Target, fatty acid-binding protein 1 from Manduca sexta: MAYLGKVYKFDREENFDGFLKSIGLSEEQVQKYLQYKPSSQLVKEGDKYKYISVSSDGTKETVFESGVETDDVVQGGLPIKTTYTVDGNTVTQVVNSAQGSATFKREYNGDELKVTITSSEWDGVAYRYYKA

Starting design, a 72-residue minibinder: MSSEERRREFQRLFRRLQEAIDRRGGGGFFLTELQFFFFILLLGRMANINVDDEEEFERYSEIIERILRELQ

Computed backbone of the complex, before any changes:
Amino acid sequence: MAYLGKVYKFDREENFDGFLKSIGLSEEQVQKYLQYKPSSQLVKEGDKYKYISVSSDGTKETVFESGVETDDVVQGGLPIKTTYTVDGNTVTQVVNSAQGSATFKREYNGDELKVTITSSEWDGVAYRYYKA
Amino acid sequence: MSSEERRREFQRLFRRLQEAIDRRGGGGFFLTELQFFFFILLLGRMANINVDDEEEFERYSEIIERILRELQ
């Protein structure tokens, strides 16, 4: 799998501002939230994978096994359940929580990573693009 | 506390949260896209909170206060 070990840096997004506006954020607030521009890397560790995310605030590493649901915690101490499924050049992450569900479909194609984001709580679809 | 009072109190807390995030540059609070997206879902729930539901009001008020402490 050619994408393993490559570092993908945030490039651009489509329609994520639509999601931010849908919850009532001002245009000024929307622009500030859109400054979130991480990089990501997926590596294989034996029979497991490690997803590495780097942002201006630091680094988060998540170890997972394909198809196995795990527990995690987000801001405010809120619990979530997440499952990553690796299928060729597509890594799909499904997340469930009391605040709703979301799907992050990561499609790796050479030096490009396309992340498609959908949610139970929003009728739209957002895209975030990364380049290696 | 009446529903009107709960609405005013929650609007005050929500404004404090937004100001605290804004001080960090908005995008500087998140380590992962998961955290980023789910925080936005959380904001959506807060923006549309049902203050007639006292349990929901108390739950999300406490969540805001936890996040404010995390930002310190």

The site combines nonpolar residues from the target's helices (F16, F19, L20, Y33) and strands (V95, A102, F104, I117) with the charged K60, E121 and R128. The binder meets it mainly through helix 2 and the preceding loop. Every structure and outcome here is a computed prediction, not a measurement. Each mutant is made from the current lead, initially the starting design.

## Positions 40 and 45

I to V at position 40 with R to K at position 45, both in helix 2, is predicted to be affinity-neutral. The smaller valine keeps target F19 and L20 and trades I23 and Y33 for F16. Lysine preserves the salt bridge to target E121 but loses the hydrogen bond to the Q99 backbone. Neither conservative substitution is kept.

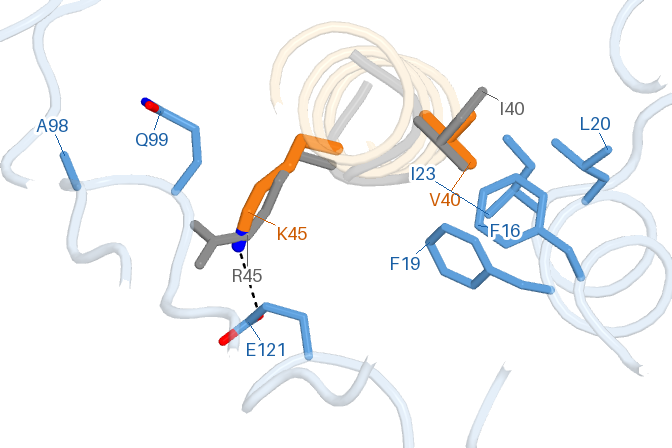
I to V at position 40 and R to K at position 45 near target F19, L20 and E121, with old side chains gray, new ones orange and target residues blue. The close-ups each come from a single predicted structure, whose polar contacts are dashed; the text counts only contacts that most of the models share.

## Positions 39 and 44

With F to I at position 39 and G to M at position 44, the modelled complex is likely far looser than with the current lead. Isoleucine retains target Q75 but loses Y33. Methionine reaches target F19, I23 and E121, where glycine only grazed I23. Either the lost aromatic contact or crowding beside helix 2 could be responsible, and both substitutions are dropped.

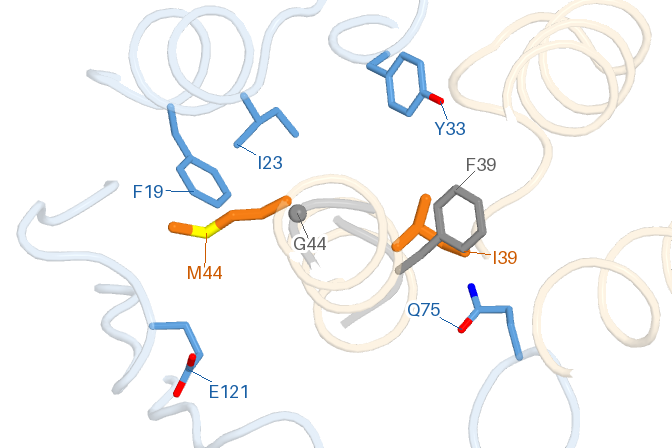
F to I at position 39 and G to M at position 44, with target F19, I23, Y33 and Q75.

## Positions 34 and 40

L to A at position 34 with I to L at position 40 is expected to make binding neither stronger nor weaker. Alanine gives up close contact with target I80 and V95, while the new leucine exchanges target I23 for F16. Elsewhere on helix 2, binder E33 gains a salt bridge to target R106, which may offset the lost packing. The lead is unchanged.

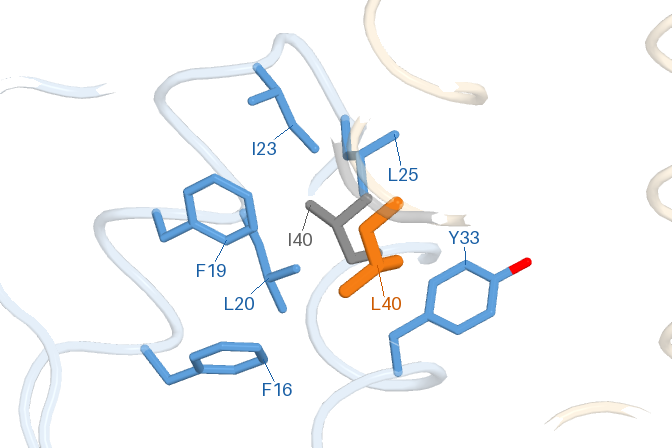
I to L at position 40, with target F16, F19, L20 and Y33.

## Positions 36 and 45

F to H at position 36 with R to K at position 45 is predicted to be affinity-enhancing. Histidine stays against target F16 and Y36 and replaces packing against Y33 with a hydrogen bond to its backbone, something a phenyl ring cannot offer. Lysine again holds target Q99 and E121, and binder E33 gains target F104 and R106. Neither substitution can be credited alone. This mutant becomes the current lead.

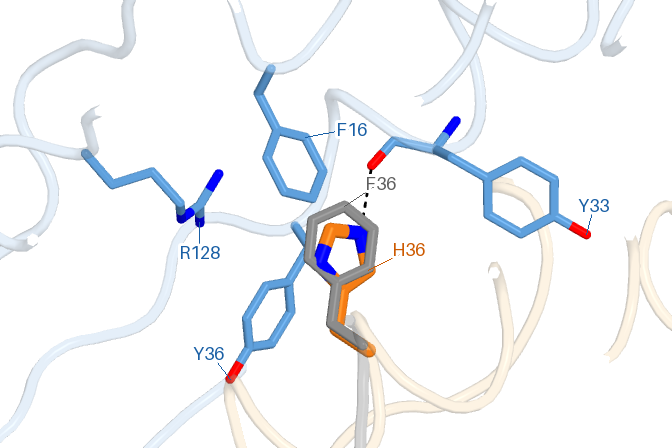
F to H at position 36, with target F16, Y33 and Y36.

## Positions 27 and 41

The complex bearing G to I at position 27 and L to N at position 41 is predicted to be much looser than with the current lead. In the loop, isoleucine meets target Q35, whereas glycine lay lightly against K32 and Y33. On helix 2, asparagine keeps target F19 but loses E121. A polar amide may suit that aromatic neighbour poorly, and asparagine favors helices less than leucine, though the loop substitution could also contribute. Neither is kept.

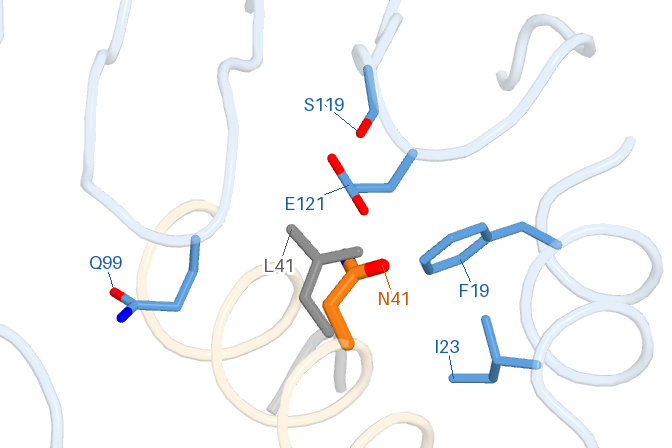
L to N at position 41, with target F19, S119 and E121.

## Positions 37 and 70

There is reason to expect that F to D at position 37 with E to H at position 70 makes binding far weaker. The mutant cannot be placed reliably on the target, so its contacts are unknown. In the lead, binder F37 sits among target F16, F19, A102, F104, I117 and S119, while E70 on helix 3 hydrogen-bonds to the target's G76 backbone. Burying a charge in that largely nonpolar pocket is a plausible cause. The lead stands.

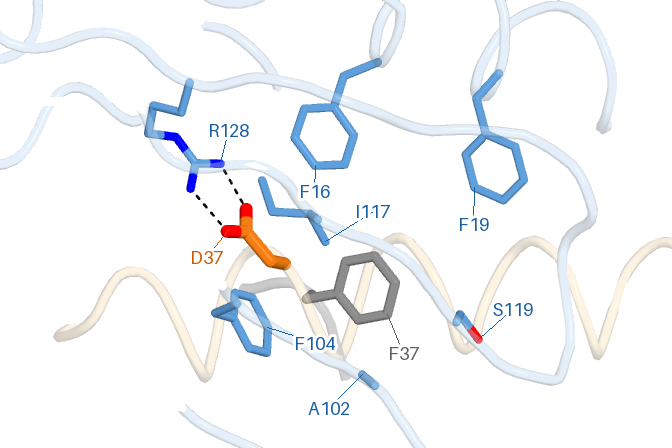
F to D at position 37, with target F16, F19, F104 and I117.

## Position 41

The prediction for L to K at position 41 is reduced affinity. Lysine still touches target F19, adds a hydrogen bond to S119 and turns the E121 contact into a salt bridge. These bonds may not repay the cost of stripping water from a charge beside F19, and contacts elsewhere disappear, including binder E33 with target F104. Leucine stays.

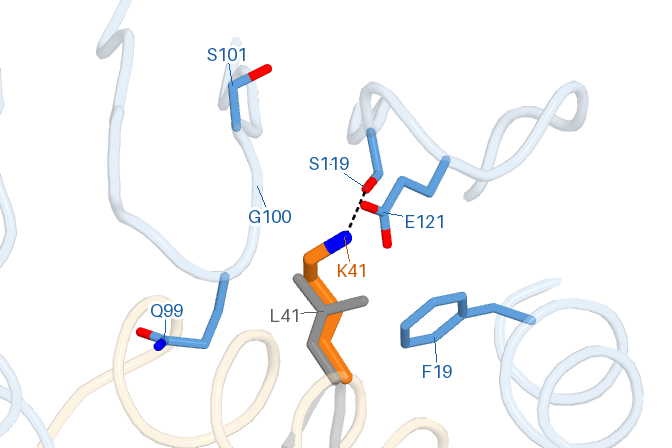
L to K at position 41, with target F19, S119 and E121.

## Positions 30 and 35

With F to L at position 30 and Q to E at position 35, the modelled complex is likely tighter than with the current lead. In the loop, leucine rests against target Q75 instead of Y33 and Y36, keeping the backbone hydrogen bond to S55 but not to D57. On helix 2, glutamine only skimmed the target, whereas glutamate forms a salt bridge with target K60 and a hydrogen bond with Q75. Charge pairing is an attractive explanation, but loop repacking may matter too. Both substitutions enter the current lead.

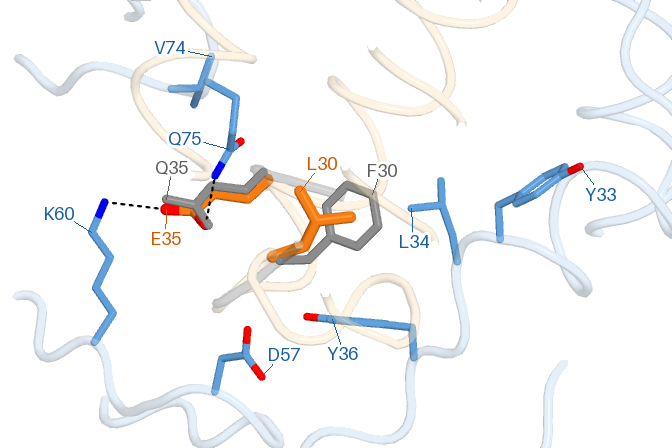
F to L at position 30 and Q to E at position 35, with target Y33, Y36, K60 and Q75.

## Position 36

H to F at position 36, a reversion, is expected to leave binding about the same. Both rings contact target F16 and Y36, and phenylalanine adds Y33, while binder R24 loses its salt bridge to target D57. Either ring seems acceptable in this background, so the earlier gain cannot simply be assigned to histidine. The lead retains H36.

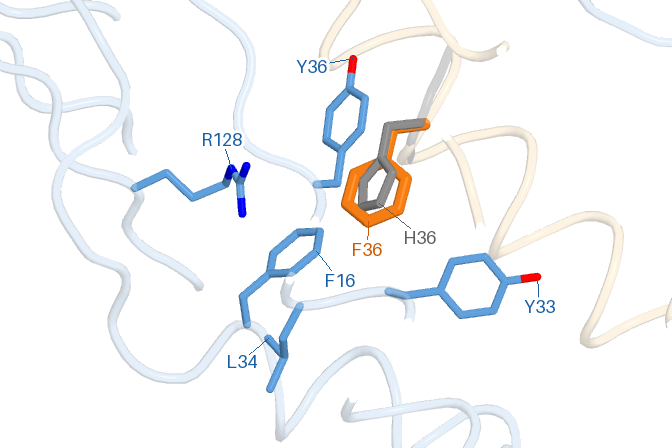
H to F at position 36, with target F16, Y33 and Y36.

## Positions 42 and 43

L to E at position 42 with L to W at position 43, both in helix 2, is computed to be affinity-reducing. Glutamate largely loses leucine's contact with target L78. Tryptophan keeps target L34 and extends to L25 and Y33. A charge beside the nonpolar L78 may outweigh that added surface, or the large ring may shift the binder. Both leucines remain.

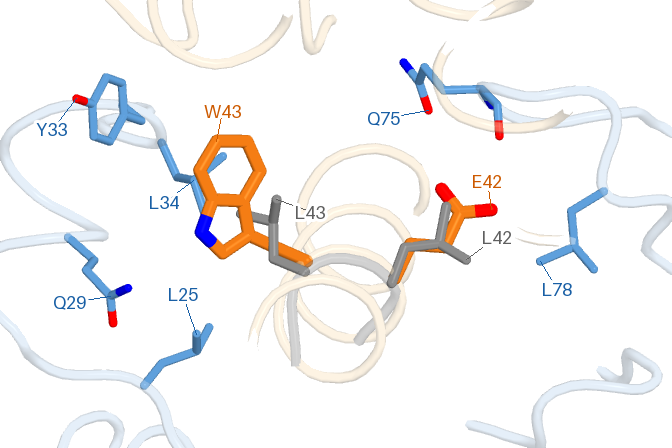
L to E at position 42 and L to W at position 43, with target L25, Y33, L34 and L78.

## Positions 34 and 38

The complex bearing L to E at position 34 and F to G at position 38 is predicted to be far looser than with the current lead. Glutamate trades target I80, V95 and F104 for hydrogen bonds to Y84 and Q93, and lies near the like-charged D72. Glycine loses the ring's contacts with target V95, G100 and A102. Repulsion, an unfilled space and a more flexible helix 2 could all contribute. The pair is discarded.

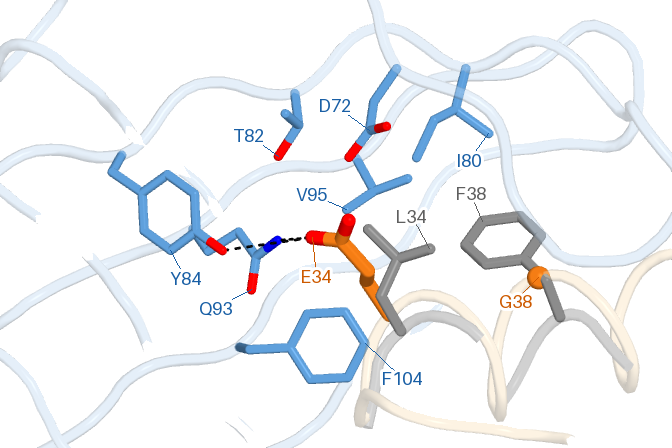
L to E at position 34 and F to G at position 38, with target D72, Y84, Q93 and V95.

## Positions 30 and 37

There is reason to expect that L to K at position 30 with F to V at position 37 makes binding much weaker. No dependable arrangement of the complex emerges. Valine is nonpolar but probably too small to span the pocket from target F16 to I117. Lysine might also disturb the loop where leucine meets target S55 and Q75, so the cause remains uncertain. The lead is unchanged.

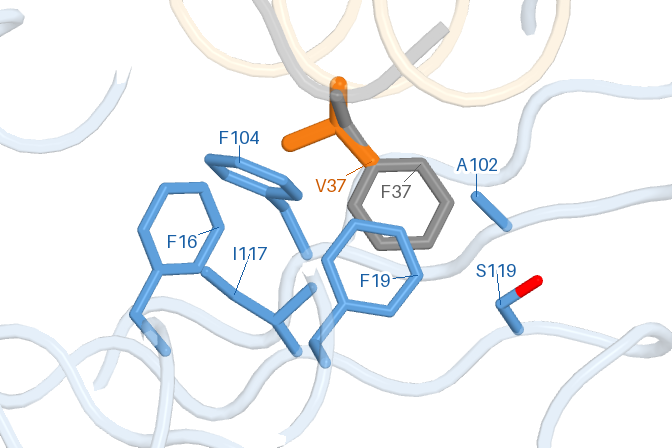
F to V at position 37, with target F16, F19, F104 and I117.

## Position 27

G to V at position 27 is predicted to be affinity-enhancing. Glycine offered a backbone hydrogen bond to target Y33, whereas valine lays a side chain against Y33 and Y36. A compact nonpolar group plausibly suits these tyrosines and may steady the loop. Binder Q18 also gains a hydrogen bond to target Q29, and binder K45 regains its salt bridge to target E121. This mutant becomes the current lead.

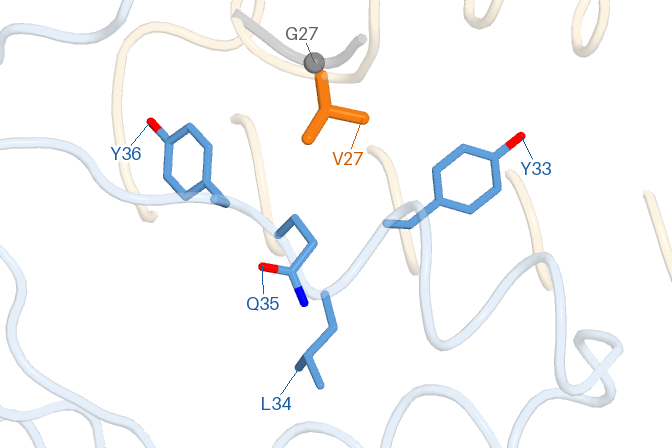
G to V at position 27, with target Y33 and Y36.

## Position 67

With I to M at position 67, the modelled complex is likely looser than with the current lead. On helix 3, methionine keeps target Q75 but loses G76. The loop's contacts also rearrange, with binder V27 leaving target Y36. The branched isoleucine may fit more snugly, although the local contacts do not explain the loop changes. Isoleucine stays.

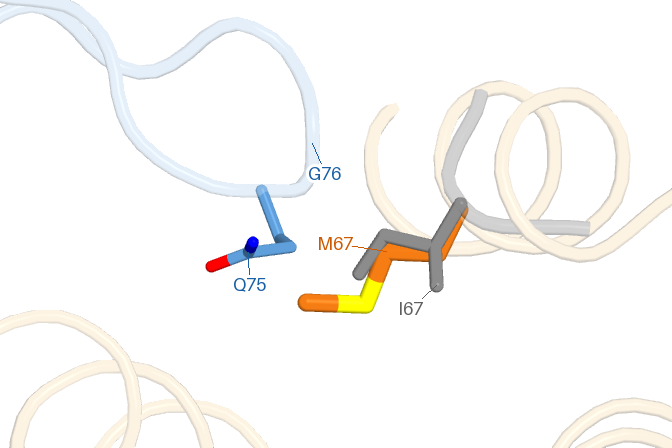
I to M at position 67, with target Q75 and G76.

## The resulting design

The best design overall carries G to V at position 27, F to L at position 30, Q to E at position 35, F to H at position 36 and R to K at position 45. It is predicted to bind far better than the starting design, with a confidently modelled interface.

Final sequence: MSSEERRREFQRLFRRLQEAIDRRGGVGFLLTELEHFFFILLLGKMANINVDDEEEFERYSEIIERILRELQ

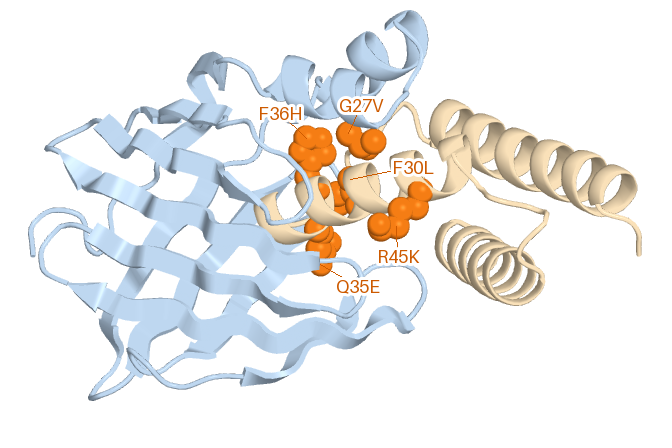
The whole final complex, with the target pale blue, the binder pale orange and side chains that differ from the start as orange spheres.

## What the target favors

The predictions favor a nonpolar core on binder helix 2: F37 in the pocket around target F16, F19 and F104, F38 against target V95, and leucines at 41 and 42 beside target F19 and L78. Apart from position 41, this evidence comes from paired substitutions. There is some latitude, with H or F at position 36 and, in the pairs tried, V or L at 40 and A at 34.

Around that core, they favor valine at binder position 27 against target Y33 and Y36, L30 together with an E35 that pairs with target K60, a positive side chain at 45 near target E121, and isoleucine at 67.

They disfavor polar or charged replacements in the core, even ones that make new hydrogen bonds. Mutants that shrink binder F37 or F38, or add bulk at 43 or 44, also have weaker predicted binding, though each carries a second substitution.